Minibinder design against hydrogenase expression/formation protein

The target is a hydrogenase expression/formation protein from Pseudomonadota.

Target sequence: MIETTEAHAPLVQRLAREFGATWVDETSVADWSAGGGDRVVLLAGDPVRFPEGVDVAAVLPELMKSFPNRFRIAVVPRDSEDAVAKRYGSQRWPTLLFFRDGQYVTAIAGMQDWDVYLSGVAAALAMPPSRPPTIGIPVVSQTGGSSCH

Starting binder sequence: QEEREPRRRRRRRALFRMLRALIRRGQGDEDYLREIFEEYRERDPEAEEEARRIYREYLRRRRRQ

No experiment stands behind the structures or binding outcomes described here; all are predictions.

The first candidate changes binder Tyr32 to Asp and is predicted to bind far more strongly than the starting sequence. In the second helix, the tyrosine lies against target Ala58, Val59 and Glu62. The aspartate forms salt bridges with target Arg14 and Lys65, and binder Asp29 gains a backbone hydrogen bond to target Glu62. These gains appear to outweigh both the lost ring packing and the placement of an acid near Glu62. This candidate becomes the parent sequence.

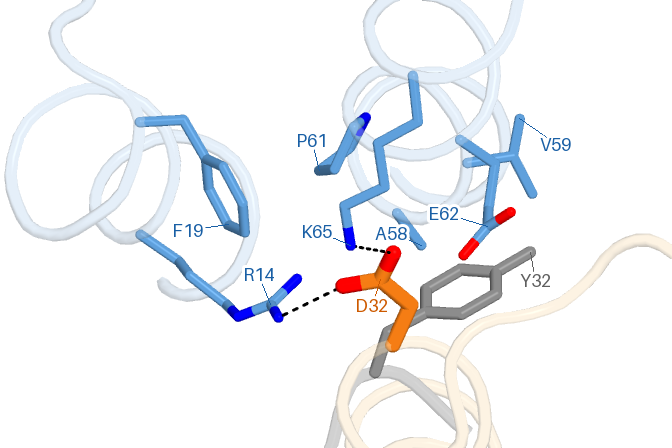
Binder Tyr32 to Asp, with the old side chain in gray, the new one in orange, and target residues including Arg14, Glu62 and Lys65 in blue. Throughout, dashed lines are the polar contacts of just the one model drawn; the discussion ignores those that don't recur across predictions.

Binding is next evaluated for Asp29 to Tyr, in the binder's loop, which greatly hurts predicted binding. The aspartate makes a salt bridge with target Lys65 alongside its backbone bond to Glu62. The variant cannot be placed reliably on the target, so its contacts are unknown, but losing the charge is a plausible cause.

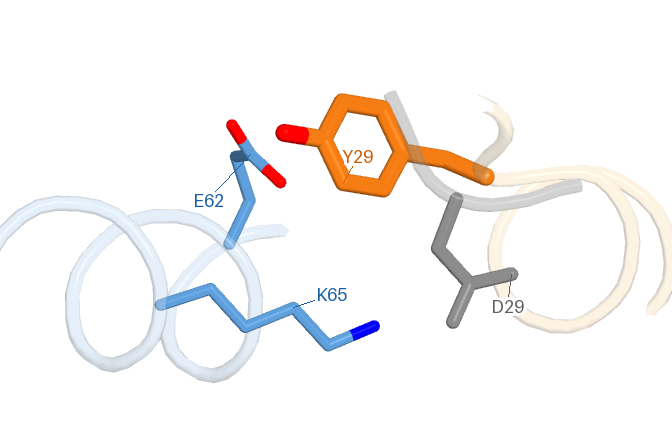
Binder Asp29 to Tyr, beside target Glu62 and Lys65.

Introduced together into the binder's first helix, Arg7 to Trp and Ala14 to Ile lower the predicted affinity. Position 7 only grazes the target, at Arg49 and Glu52 before and at Arg49 and Pro51 afterward. Ile14 reaches target Met111, whereas the alanine has no lasting contact. The added packing brings no net benefit, and neither mutation can be blamed alone.

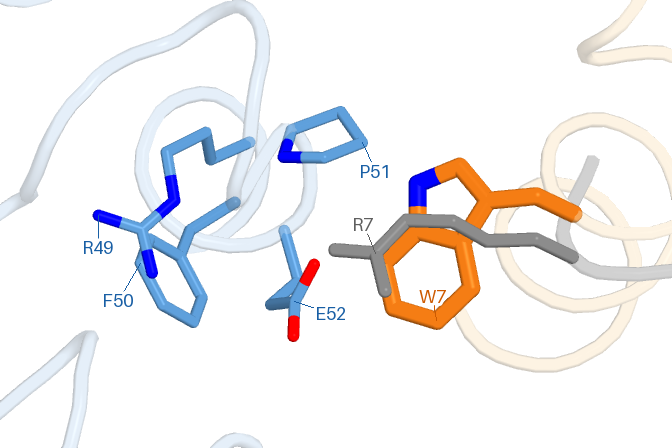
Binder Arg7 to Trp, with target Arg49, Phe50, Pro51 and Glu52.

The candidate with binder Arg11 changed to Tyr is expected to bind far less strongly than the parent sequence. From the first helix, the arginine rests against target Pro51 and Glu52 and forms a salt bridge with Asp55. No dependable arrangement emerges for the variant, perhaps because a neutral ring cannot replace that charge pair.

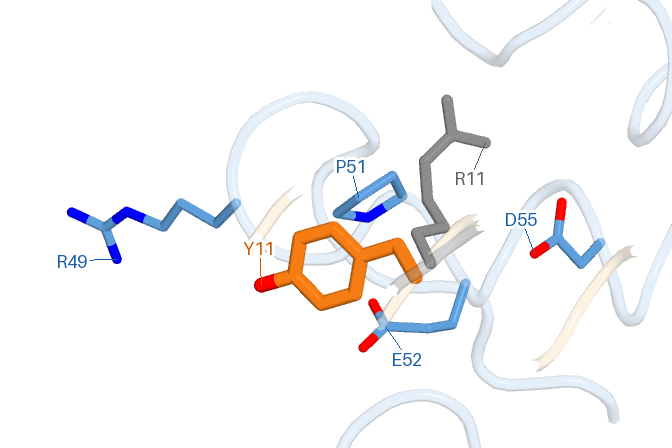
Binder Arg11 to Tyr, with target Arg49, Pro51, Glu52 and Asp55.

Evaluated at the same binder position, Arg11 to His hurts modelled binding severely. Histidine still touches target Pro51, but leaves Glu52 and offers Asp55 a hydrogen bond in place of the salt bridge. Elsewhere, binder Glu35 trades packing against target Arg14 for a salt bridge with it, while nearing the like charge of Glu18. Both replacements suggest that position 11 needs arginine's reach and positive charge.

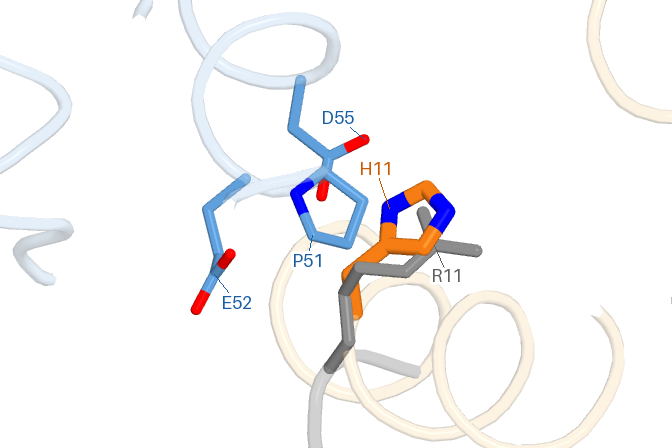
Binder Arg11 to His, near target Pro51, Glu52 and Asp55.

Changing binder Asp29 to Phe and Arg43 to Lys gives a sharply reduced computed affinity. Arg43, in the second helix, has no steady partner on the target in the parent, and the variant's placement is too uncertain to interpret. Losing the bridge from Asp29 to target Lys65 would fit the earlier tyrosine result, though the two mutations are not separated here.

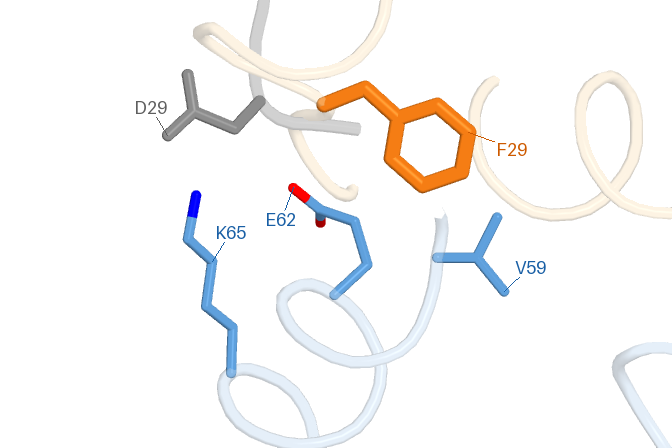
Binder Asp29 to Phe, with target Val59, Glu62 and Lys65.

With Leu22 changed to Gln, the binder is predicted to hold the target much more weakly than the parent sequence does. This first-helix leucine sits against target Glu62 and Trp114. The variant has no trustworthy bound structure, but a polar amide is probably a poor substitute for a hydrocarbon beside the tryptophan ring.

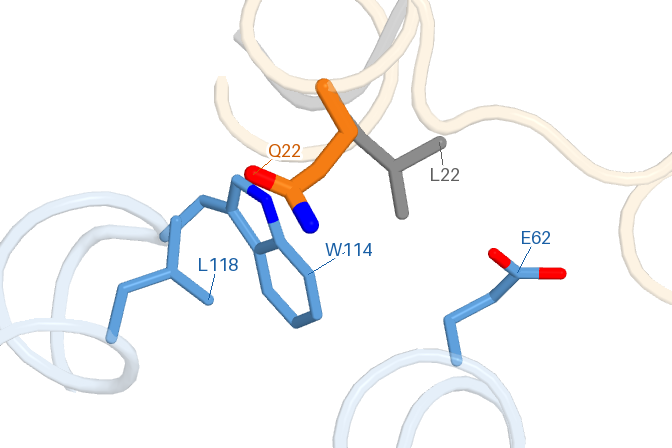
Binder Leu22 to Gln, overlaid on the parent's pose, with target Glu62, Trp114 and Leu118.

Binding is evaluated for Pro6 to Arg together with Ala14 to Arg, both in the binder's first helix, and the pair is predicted to help. Position 6 makes no persistent target contact in either form. Binder Arg14 now lies against target Met111 and hydrogen bonds to its backbone, while binder Arg11 shifts its packing from target Glu52 to Asp55. The new contacts may explain the gain, though removing a proline could also steady the helix. Both mutations enter the parent sequence.

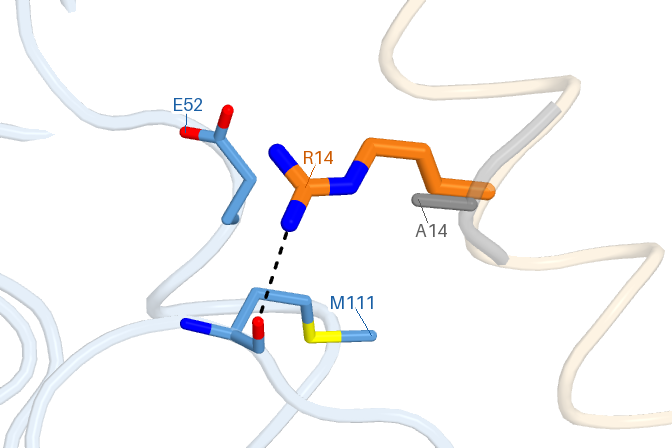
Binder Ala14 to Arg, with target Glu52 and Met111.

Introduced into the binder's second helix, Tyr40 to Val gives a greatly improved predicted affinity. The tyrosine hydrogen bonds to target Asp55, whereas valine has no stable contact with the target. Binder Arg43 now forms a salt bridge with Asp55, and binder Arg7 loses a hydrogen bond to the backbone of target Arg49. The smaller side chain seems to make room for a charged partner at Asp55. Val40 is carried forward.

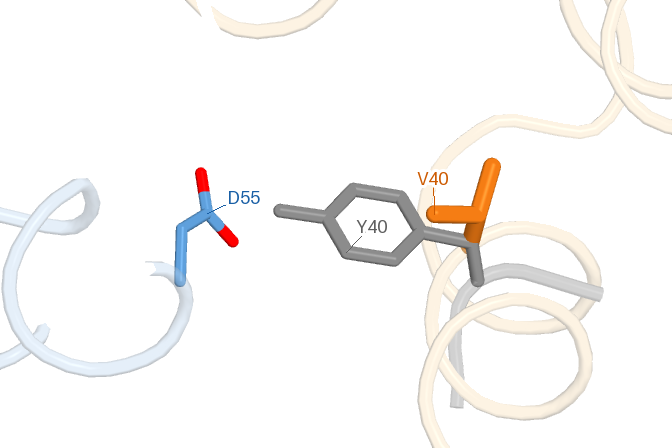
Binder Tyr40 to Val, shown with target Asp55.

The candidate carrying Arg62 to Glu, in the binder's third helix, is computed to bind far less strongly than the updated parent. Neither side chain engages the target. The only contact change is that binder Glu35 no longer sits near target Glu18, which does not explain the loss.

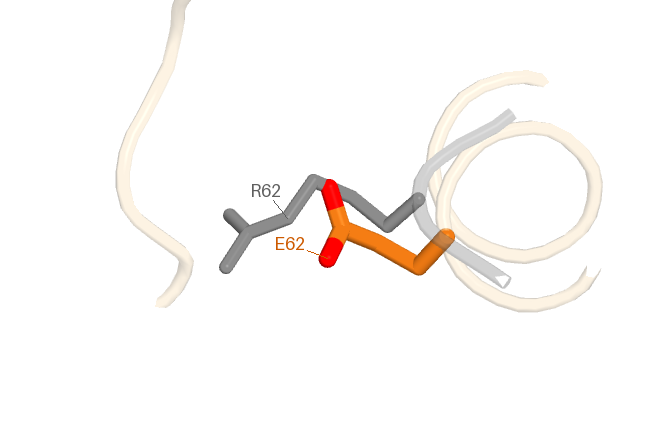
Binder Arg62 to Glu, with no target residue close enough to draw.

Evaluated next, Ala21 to Ile in the binder's first helix hurts predicted binding. Both side chains lie against target Trp114, so the extra bulk gains no new partner. Alanine may simply let the helix sit more snugly against the ring.

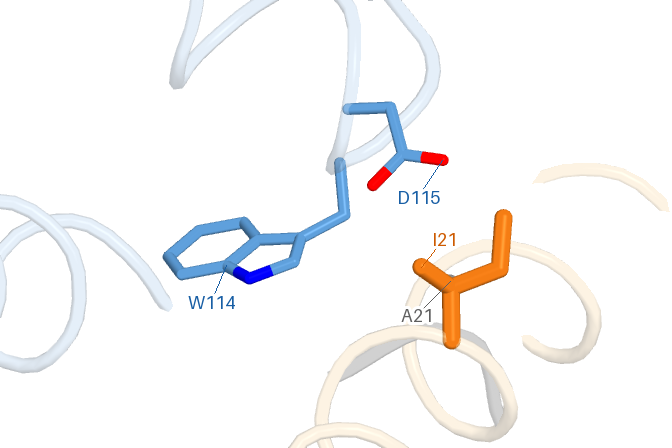
Binder Ala21 to Ile, beside target Trp114 and Asp115.

Placed in the binder's second helix, Glu35 to Ile leaves the expected affinity about the same. Isoleucine keeps the packing against target Arg14 and removes an acid from beside Glu18, while binder Arg17 picks up contact with target Asp113. The charge at position 35 appears dispensable, but the mutation is not kept.

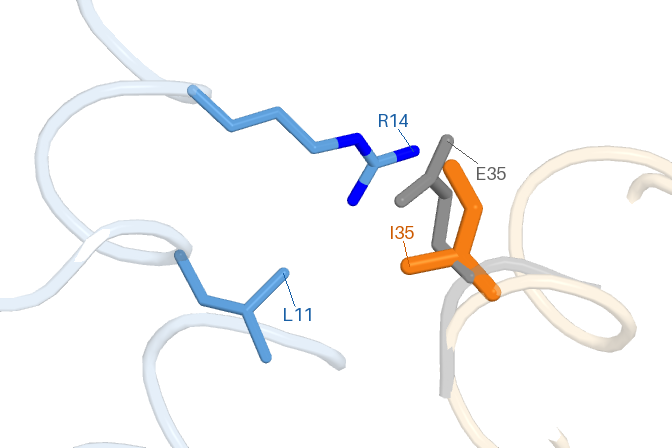
Binder Glu35 to Ile, with target Leu11 and Arg14.

When binder Asp31 is changed to Arg, the candidate is predicted to bind about as strongly as the parent sequence. The aspartate, in the second helix, only brushes target Arg14. Arginine forms a salt bridge with target Glu18 but brings its positive charge close to that same Arg14, and binder Asp29 loses its packing against target Lys65. These effects may cancel, and the parent is retained.

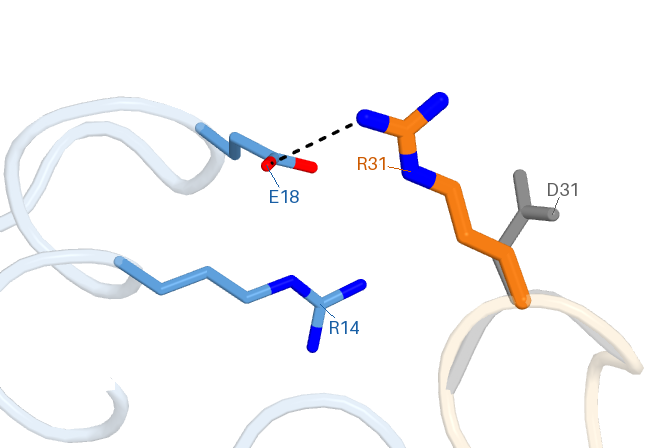
Binder Asp31 to Arg, with target Arg14 and Glu18.

Binding is evaluated for binder Gly28 to Ile combined with Glu35 to Ile, which hurts badly in the prediction. In the loop, Gly28 makes a backbone hydrogen bond to target Glu62, whereas Ile28 merely leans on that residue. Binder Gln27 loses its hydrogen bond to target Ser66 and its packing against Trp114, and binder Leu22 shifts from target Glu62 to Val59. Ile35 still touches target Arg14. Since Glu35 to Ile alone makes little difference, the glycine replacement is the likely cause, perhaps by distorting the loop.

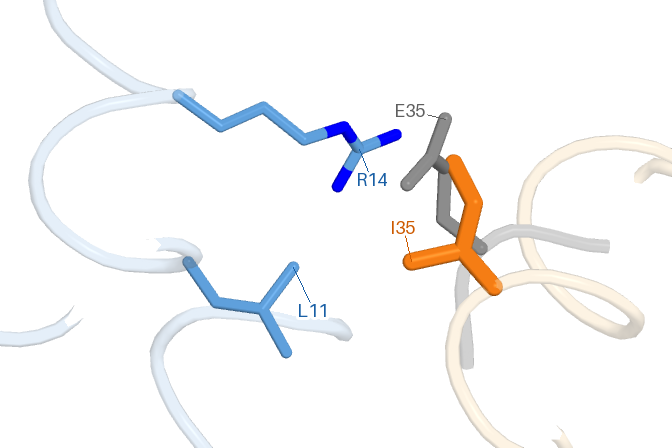
The Glu35 to Ile mutation of this binder pair, with target Leu11 and Arg14.

Introduced into the binder's third helix, Glu46 to Ala roughly conserves the computed affinity. Neither residue has a regular contact with the target, which is consistent with the outcome. The parent sequence keeps Glu46.

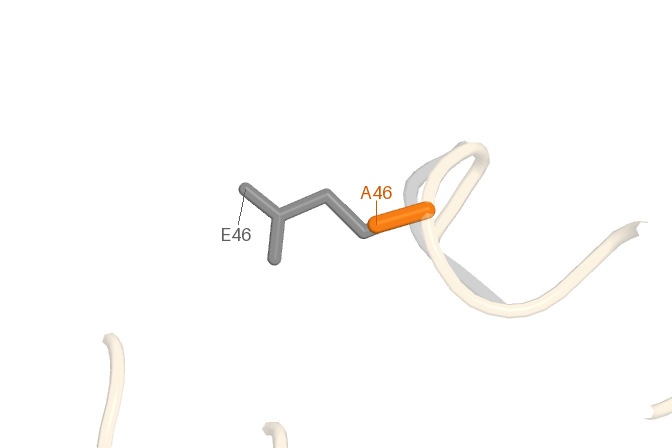
Binder Glu46 to Ala, with no target residue within drawing range.

The candidate with binder Leu59 changed to Glu is expected to bind about as well as the parent. This third-helix position stays off the interface in both forms and seems to tolerate a charge. The mutation is not adopted.

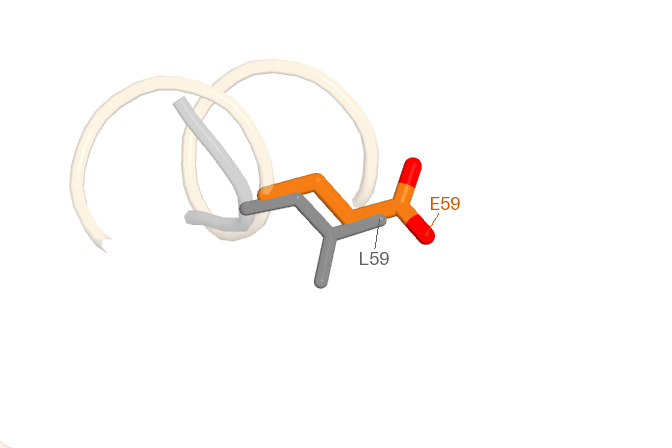
Binder Leu59 to Glu, with no target residue near enough to appear.

Evaluated in the binder's second helix, Ile36 to Val hurts modelled binding. Both residues contact target Ala58, but valine is one carbon smaller and probably fills the space over that short side chain less completely.

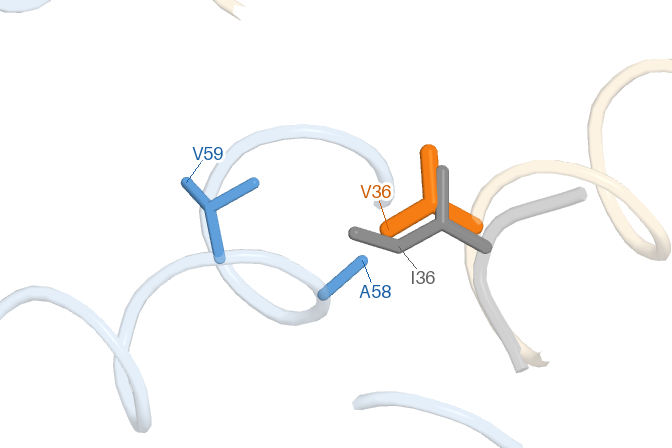
Binder Ile36 to Val, beside target Ala58 and Val59.

Changing binder Arg14 to Ser compromises the predicted affinity. In the current parent, this arginine forms a salt bridge with target Glu52 as well as packing against Met111 and bonding to its backbone. Serine scarcely reaches Met111, and binder Arg11 also loses a hydrogen bond to the backbone of target Pro51. With binder Arg6 still present, the result supports a contribution from arginine at position 14 itself.

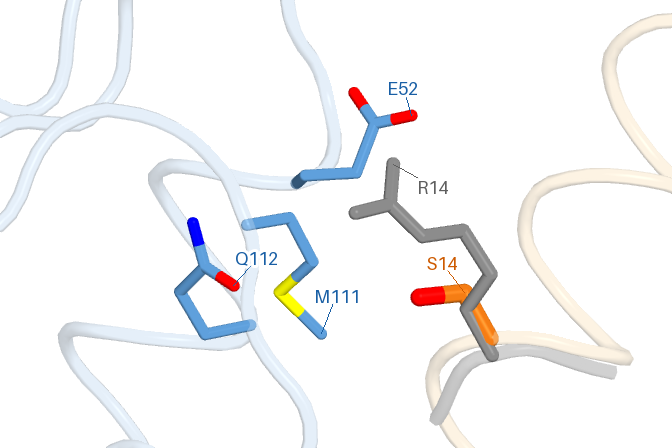
Binder Arg14 to Ser, with target Glu52, Met111 and Gln112.

The candidate with binder Leu22 changed to Val is predicted to bind far less strongly than the parent sequence. Valine still meets target Trp114 but no longer reaches Glu62, and binder Gln27 loses its packing against the tryptophan. Taken with the glutamine result, this suggests that the site needs leucine's length and shape as well as its nonpolar character.

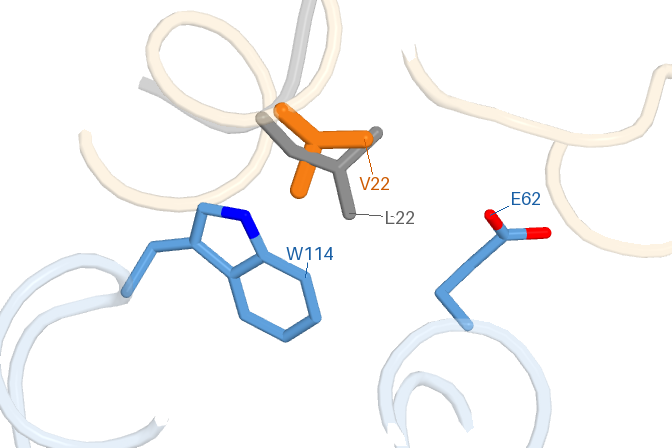
Binder Leu22 to Val, with target Glu62 and Trp114.

The best design overall carries Pro6 to Arg, Ala14 to Arg, Tyr32 to Asp and Tyr40 to Val. It is predicted to bind far more strongly than the starting sequence, and its interface is modelled with confidence.

Final binder sequence: QEERERRRRRRRRRLFRMLRALIRRGQGDEDDLREIFEEVRERDPEAEEEARRIYREYLRRRRRQ

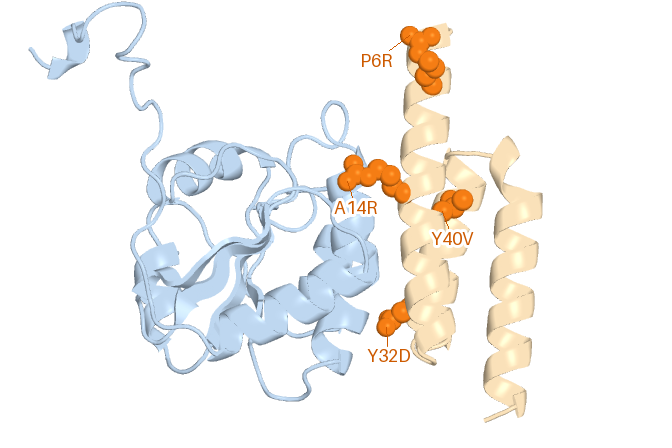
The whole final complex, with the target in pale blue, the binder in pale orange and the side chains that differ from the start as orange spheres.

The predictions favor a binder that matches the target's charges locally. Around target Glu52 and Asp55, they favor long, positive side chains: binder Arg11 and Arg43 pair with Asp55, and binder Arg14 pairs with Glu52 while bonding to the backbone of target Met111. Valine is preferred to tyrosine at binder position 40, apparently because it lets Arg43 in. Facing target Arg14 and Lys65, the preference is for acids, with binder Asp32 bridging to both and Asp29 to the lysine.

The nonpolar contacts appear to depend on fit. The predictions favor a small alanine at binder position 21 and leucine at 22 against target Trp114, isoleucine at 36 against target Ala58, and glycine at 28 beside target Glu62. Binder Met18 lies among target Val59, Met111, Trp114 and Tyr117, binder Gln27 hydrogen bonds to target Ser66 and Trp114, and binder Arg17 and Arg25 pair with target Asp113 and Asp115 respectively, although no mutation tests these positions.

On the same evidence, the binder changes to avoid are aromatic replacements at 11 or 29, serine at 14, added bulk at 21 or 28, a shorter side chain at 22 or 36, and a polar one at 22. Positions 31, 35, 46 and 59 accept the substitutions tried with little predicted effect. Distance from the interface does not guarantee such tolerance, since the predictions strongly disfavor glutamate in place of binder Arg62.